Researcher: The target is a DUF4377 domain-containing protein from Marinobacter, possibly just one domain of it: MDDDFKRDFMKAYSFFLSLFIMLPLAGCNDGSSSESSSADPVDGGNHIVWEVDNHKSVVGEAFFDTLRLRVREPGASDWKVGYHISNFDYEWGYNYTVKVKTVKVDPSLADAPSVDYHLVEVLDKQRAQEGVYFNIEVGEPQWLVKTDVEQVYEVYGEKFSCELAMCEAIDSLMQQELSVDLMFTHSTDSSVPLIAKQINCSAPWETFGEECFAE

The starting design is a 93-residue minibinder: MLTVKEERERRREFRRNRYIAKKKLIEDARYVRANGTPEEREKIIRLVFFAAGKLGFSIEELKEEIFNKPPSSNEEVTLKDLDELEEFIKSIR

Where do they meet?

Modeller: The binder's tip and first helix lie along target strands and loops around Val59, Val81, Glu137 and Phe213. Its second and third helices meet a target helix bearing Phe5, Phe9, Tyr13 and Phe16. All the structures and effects on binding here are a model's predictions, not measurements.

Researcher: If R15Y/F49S were built, would it bind better than the start?

Modeller: Probably not; they're predicted to be about even. In the first helix, Arg15 forms salt bridges with target Asp65 and Glu137. Tyr15 instead hydrogen-bonds to Asp65 and adds packing on target Phe208, Gly209 and Phe213. In the second helix, Ser49 gives up nearly all of Phe49's contact with target Phe9, Ala12, Tyr13 and Phe16. A gain and a loss may cancel. The start remains the parent sequence.

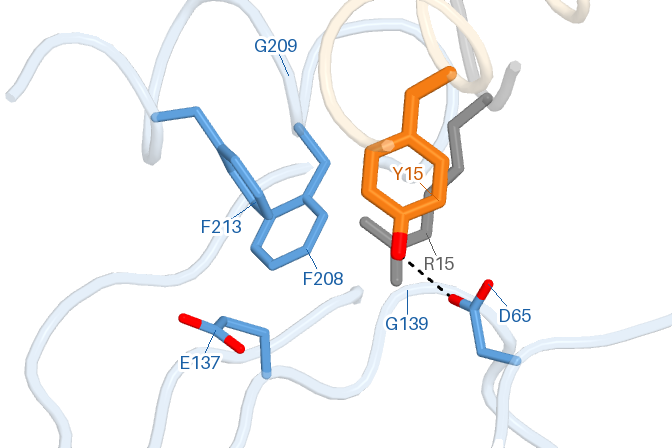
R15Y near target Asp65, Glu137, Phe208 and Phe213, with the old side chain gray, the new one orange and target residues blue. Here and below, any dashes link polar atoms that lie close in one sampled model; only those that persist from model to model count as bonds in the text.

Researcher: How would you categorise E7D/R41M?

Modeller: Strongly affinity-reducing, by prediction. Glu7, in the first helix, rests on target Val59 and Val81 and hydrogen-bonds to the Gly60 backbone; aspartate may be too short for that. Methionine cannot keep the salt bridge from Arg41, in the second helix, to target Asp8. The mutant has no reliable placement, so these are inferences from the parent.

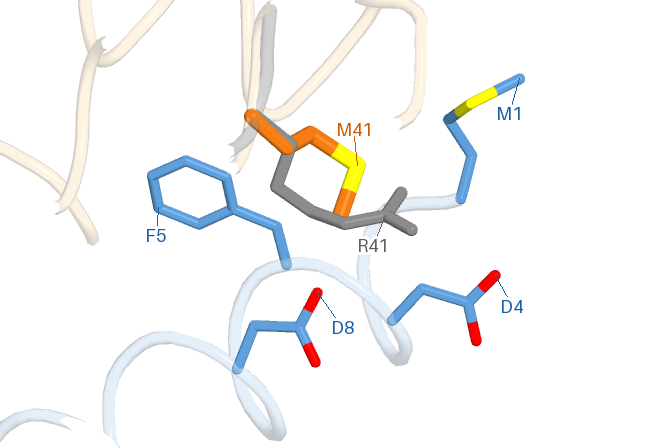
R41M overlaid on the parent's pose, near target Asp4, Phe5 and Asp8.

Researcher: Rate E7F/R12K as a modification.

Modeller: Most likely very harmful to binding, and the model cannot settle on a pose. Phenylalanine lacks Glu7's hydrogen-bonding group. Lysine keeps the charge of the binder's Arg12, but may not reproduce its salt bridge to target Glu137 or its packing on Phe213.

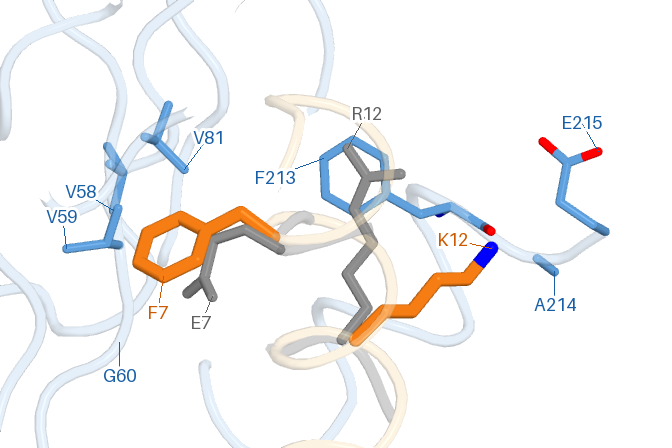
E7F/R12K overlaid on the parent's pose, near target Val59, Gly60, Val81 and Phe213.

Researcher: Is V4P/E7Q a help, a hindrance or neither?

Modeller: A large predicted hindrance, with the docking uncertain. Val4, early in the binder's first helix, packs on target Arg70, Trp79 and Val81 and makes a backbone hydrogen bond with Trp79. Proline has no amide hydrogen and could disrupt that pairing. Glutamine keeps Glu7's length but loses its charge. Either change could be responsible.

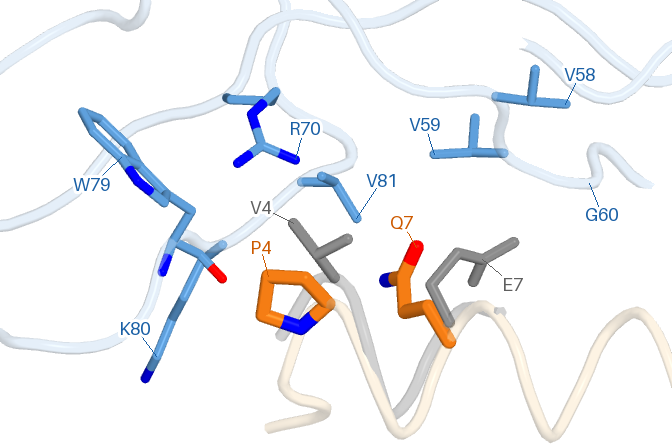
V4P/E7Q overlaid on the parent's pose, near target Gly60, Arg70, Trp79 and Val81.

Researcher: Would L2D/R33V beat the parent sequence?

Modeller: Probably not; it's predicted to fall far short, with no trustworthy pose. Leu2, at the binder's tip, bonds to target Val81 through the backbone, so the effect of aspartate there is unclear. Arg33, late in the first helix, pairs with target Asp2 and lies on Phe5. Valine has neither its charge nor its reach.

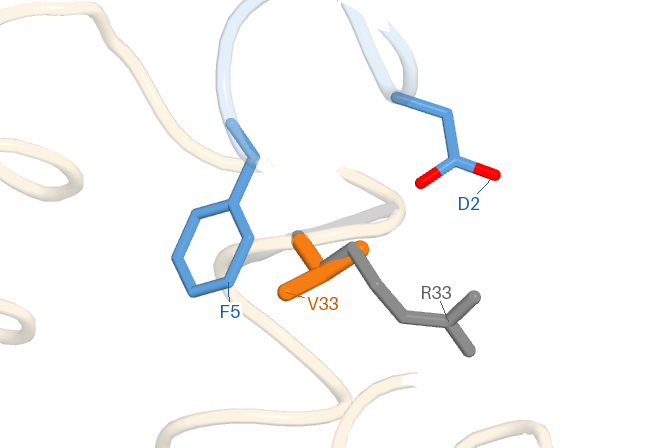
R33V overlaid on the parent's pose, near target Asp2 and Phe5.

Researcher: Which category does G36L/K63L fall into?

Modeller: Sharply affinity-reducing in the model, which finds no convincing complex. The binder's Gly36 only grazes target Met1, but it sits in a loop that may need glycine's flexibility. Lys63, in the third helix, packs on target Phe9 and Met10, and branched leucine may fit them differently.

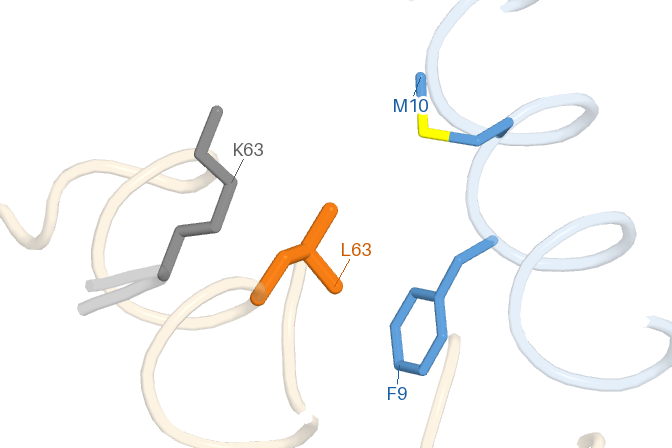
K63L beside target Phe9 and Met10.

Researcher: What rating does R33F/I45A get?

Modeller: Very harmful to binding, most likely; its position on the target is unresolved. Phe33 cannot make Arg33's salt bridge to target Asp2. Ile45, in the second helix, fills space against target Phe5, Asp8 and Phe9, where alanine would presumably leave a hollow.

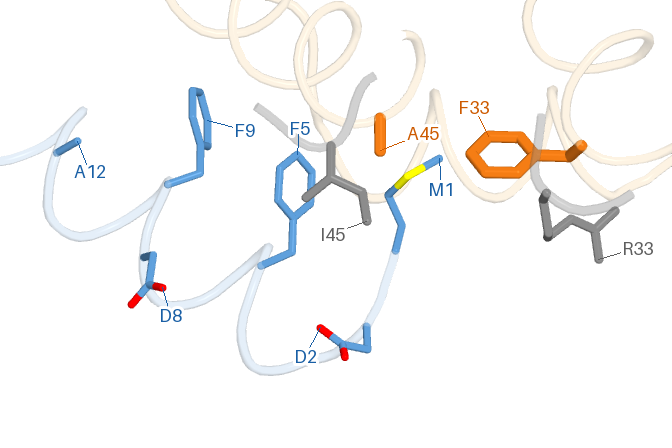
R33F/I45A near target Asp2, Phe5, Asp8 and Phe9.

Researcher: What's your verdict on E7Y/Y19E?

Modeller: A major hindrance, as predicted, and without a dependable pose. Tyrosine may be too bulky for Glu7's place by target Gly60. The binder's Tyr19, in the first helix, rests on target Glu206 and Thr207, so glutamate there would remove a ring and bring like charges together.

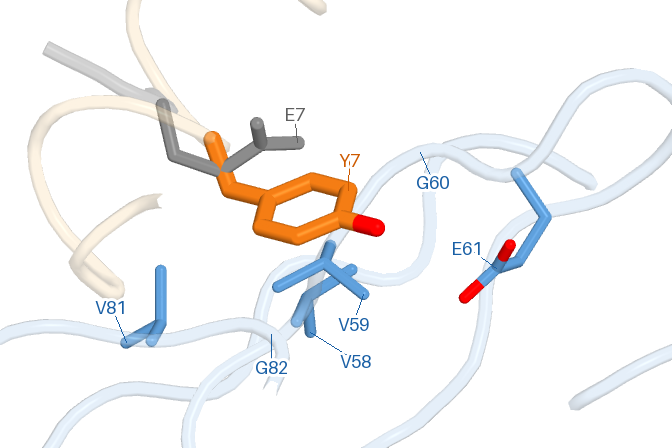
E7Y overlaid on the parent's pose, near target Val59, Gly60 and Val81.

Researcher: Supposing E7Y/R41L were made, would it outdo the parent?

Modeller: Probably not; binding is predicted to be far weaker, and no clear pose emerges. Tyrosine again replaces Glu7, while leucine gives up Arg41's pairing with target Asp8. The shared E7Y is a suspect, though it never appears alone.

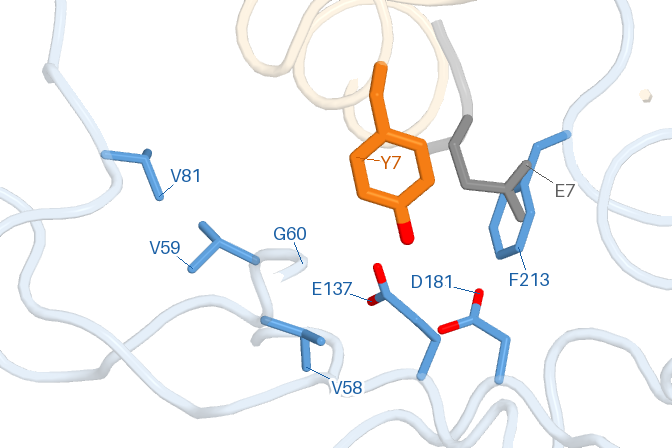
E7Y near target Val59, Gly60 and Val81.

Researcher: Categorise Y19N/K63L for me.

Modeller: Affinity-reducing, according to the prediction. Asn19 makes no lasting contact where Tyr19 lay on target Glu206 and Thr207. Leu63 keeps target Phe9 but loses Met10. A few contacts appear elsewhere, but both new side chains cover less of the target, which may explain the decline.

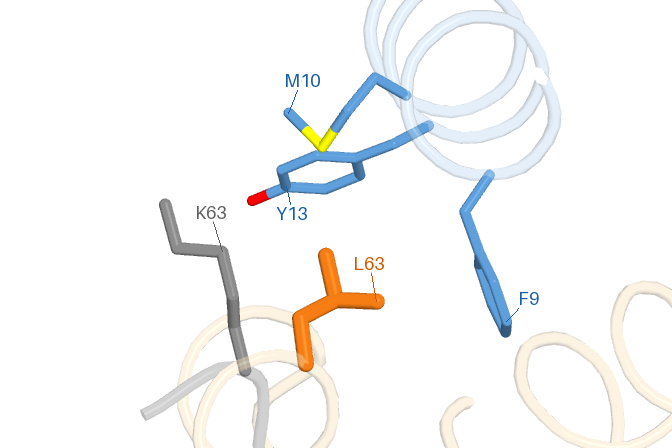
K63L near target Phe9, Met10 and Tyr13.

Researcher: How do you rate R41A/V48A?

Modeller: Most likely very damaging to binding; the model cannot place it with confidence. Both mutations trim the binder's second helix. Arg41 covers target Asp4 and Phe5 and pairs with Asp8, while Val48 touches Phe9. Two alanines probably leave that face underpacked.

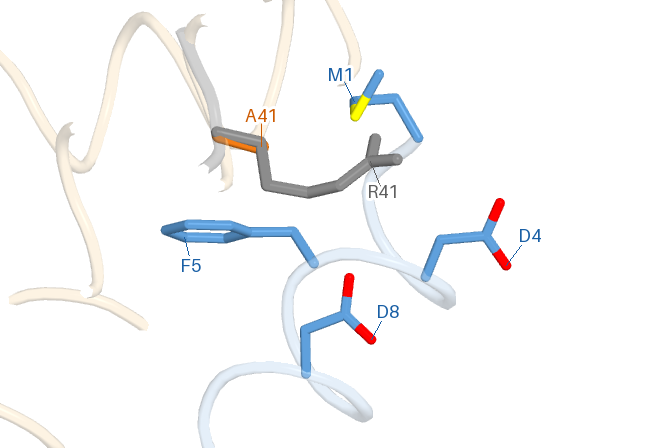
R41A near target Asp4, Phe5 and Asp8.

Researcher: Does R12H/A29W help, hinder or do neither?

Modeller: It's predicted to hinder. His12 keeps target Phe213 and adds Gly209, but reduces the Glu137 salt bridge to a hydrogen bond. Trp29, in the first helix, packs on target Phe5 and Phe9, where alanine only brushed Phe5. Yet binder Arg18, Val48 and Lys63 lose their contacts with target Trp205, Phe9 and Met10 respectively, so the large ring may be displacing other packing.

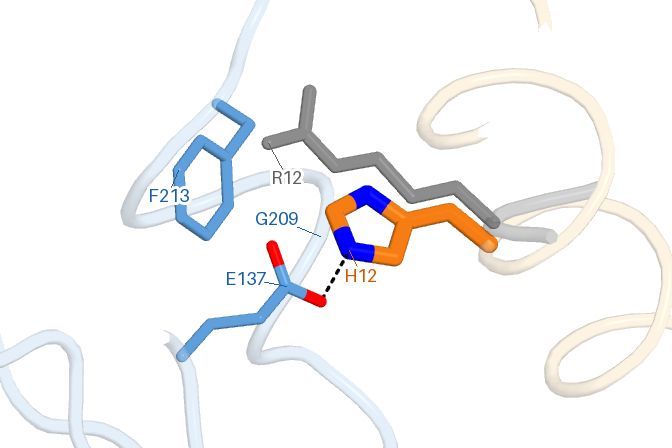
R12H near target Glu137, Gly209 and Phe213.

Researcher: Would I59T/F67V bind better than the parent?

Modeller: Probably not; it's expected to fall well short. Ile59, in the loop before the third helix, packs on target Tyr13 and Phe16, whereas threonine scarcely makes contact. Val67, in that helix, keeps target Phe5 and Lys6 but loses Phe67's contact with Phe9. Binder Glu60 also loses its hydrogen bond to Tyr13. The smaller side chains seem to leave this aromatic surface poorly covered.

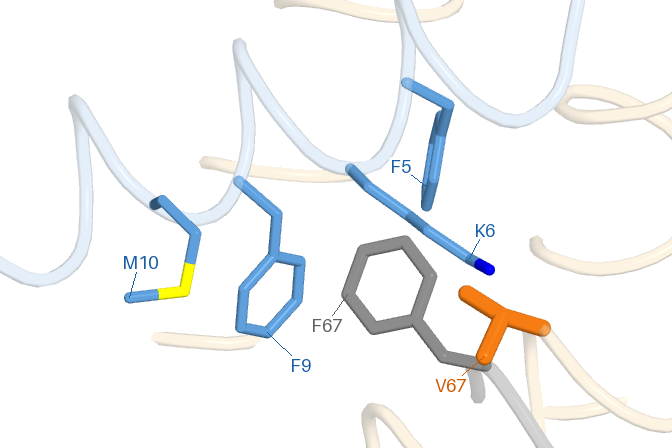
F67V near target Phe5, Lys6, Phe9 and Met10.

Researcher: Where would you class I45A/K63M?

Modeller: As strongly affinity-reducing in prediction, with no credible pose. Methionine could plausibly mimic Lys63's packing on target Phe9 and Met10, but alanine cannot fill Ile45's space by Phe5 and Phe9. Both mutants carrying I45A fare badly, which is suggestive without isolating it.

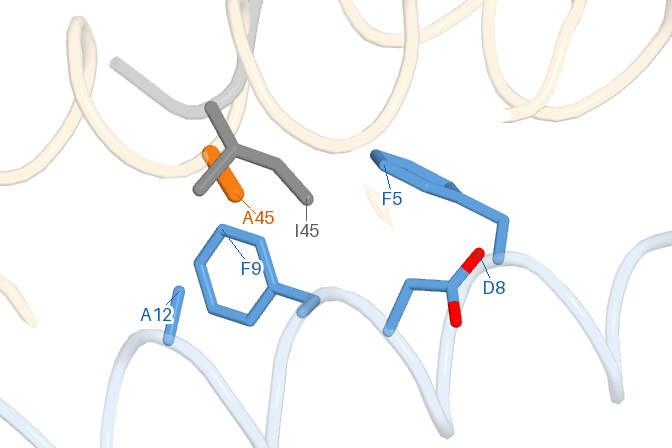
I45A near target Phe5, Asp8, Phe9 and Ala12.

Researcher: Rate R15Y/R41K.

Modeller: Beneficial to binding, most likely, and it becomes the parent sequence. Tyr15 again trades salt bridges for a hydrogen bond to target Asp65 and packing on Phe208, Gly209 and Phe213. Binder Arg8 and Arg11 also reach Phe213, and Arg8 bonds to the target's Cys212 backbone. Lys41 stays on target Phe5 but loses Asp4 and Asp8, so that salt bridge appears dispensable. Retaining Phe49 may let the tyrosine's benefit show, though R41K could contribute too.

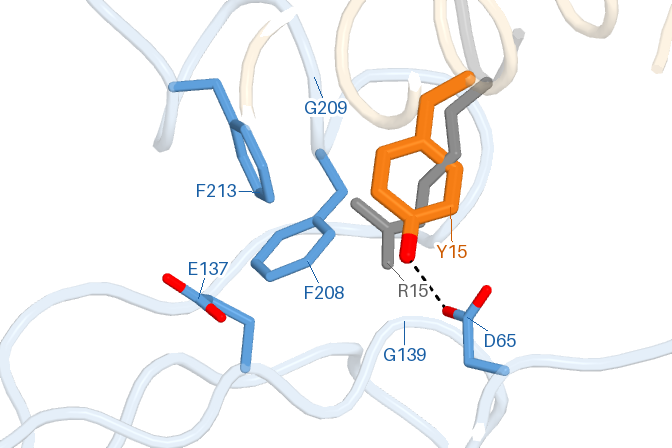
R15Y near target Asp65, Glu137, Phe208 and Phe213.

Researcher: And your verdict on E7W/R12Y?

Modeller: A severe hindrance in the prediction. Trp7 still packs on target Val59 and Val81 but loses the Gly60 hydrogen bond. Tyr12 keeps target Gly209 and exchanges Phe213 for Glu210. Binder Arg8, Arg10 and Arg11 lose their hydrogen bonds to the target backbone, suggesting that the rings unseat the first helix.

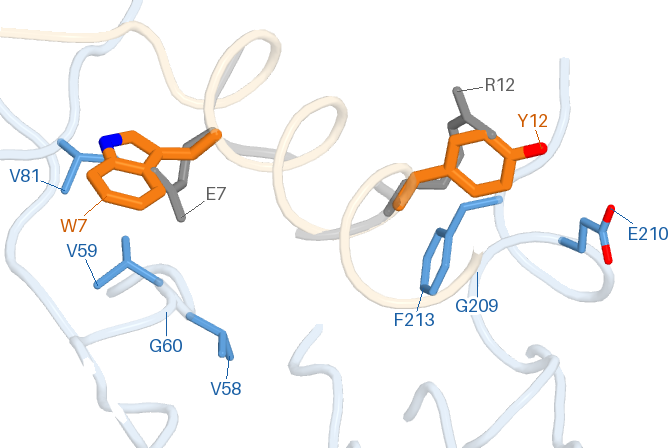
E7W/R12Y near target Val59, Gly60, Val81, Gly209 and Phe213.

Researcher: If P38K/K63P were built, would it beat the parent?

Modeller: Most likely, yes; it's predicted to bind better and is carried forward. Position 38, in the binder's second helix, makes no persistent target contact as either residue. Pro63 keeps target Met10 and swaps Phe9 for Tyr13. Binder Ile59 gains target Leu17 and Ile66 gains Phe9, although Val48 loses Phe9, and Glu60 leaves Tyr13 and approaches the like-charged target Glu177. Proline, near the start of the third helix, may reseat this region, but the credit can't be divided between the mutations.

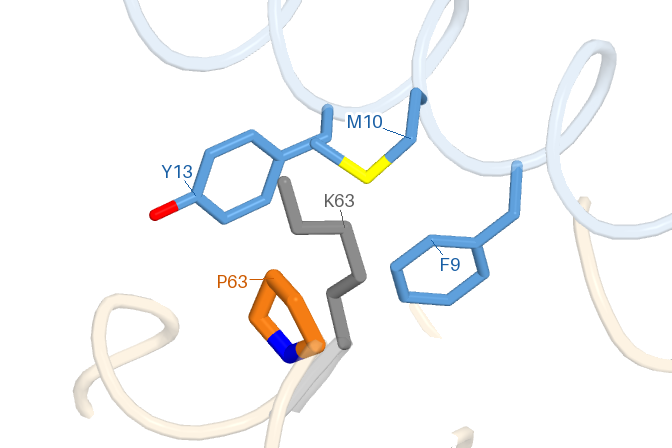
K63P near target Phe9, Met10 and Tyr13.

Researcher: Which design is best overall?

Modeller: The one carrying R15Y/P38K/R41K/K63P, which has a confidently modelled interface and is predicted to bind far better than the start: MLTVKEERERRREFYRNRYIAKKKLIEDARYVRANGTKEEKEKIIRLVFFAAGKLGFSIEELPEEIFNKPPSSNEEVTLKDLDELEEFIKSIR

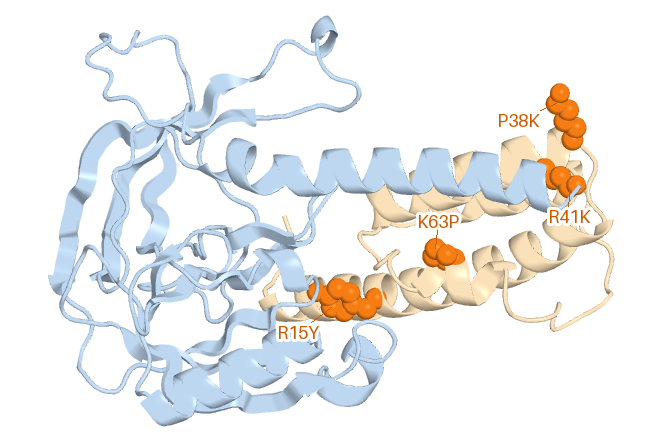
The final complex, with the target pale blue, the binder pale orange and side chains that differ from the start as orange spheres.

Researcher: So what does this target want from a binder?

Modeller: The predictions favor two well-fitted patches, though paired mutations make single-position conclusions tentative. On the first, keep the backbone bonds from binder Leu2 and Val4 to target Val81 and Trp79. Keep Glu7 against target Gly60, since every mutant replacing it fares far worse. Arginines at binder positions 8, 10, 11 and 12 supply backbone bonds, salt bridges to target Glu137 or packing on Phe213. Tyrosine suits position 15, offering both a hydroxyl and a ring, and Tyr19 is worth retaining.

On the second, they favor substantial hydrophobic side chains at binder positions 45, 49, 59 and 67, covering target Phe5, Phe9, Tyr13 and Phe16. Long, positive side chains fit at 33 and 41, and proline fits at 63, at least alongside Lys38. Avoid shrinking those hydrophobic residues, putting bulky rings at 7, or assuming that added contact, as with Trp29, means stronger predicted binding.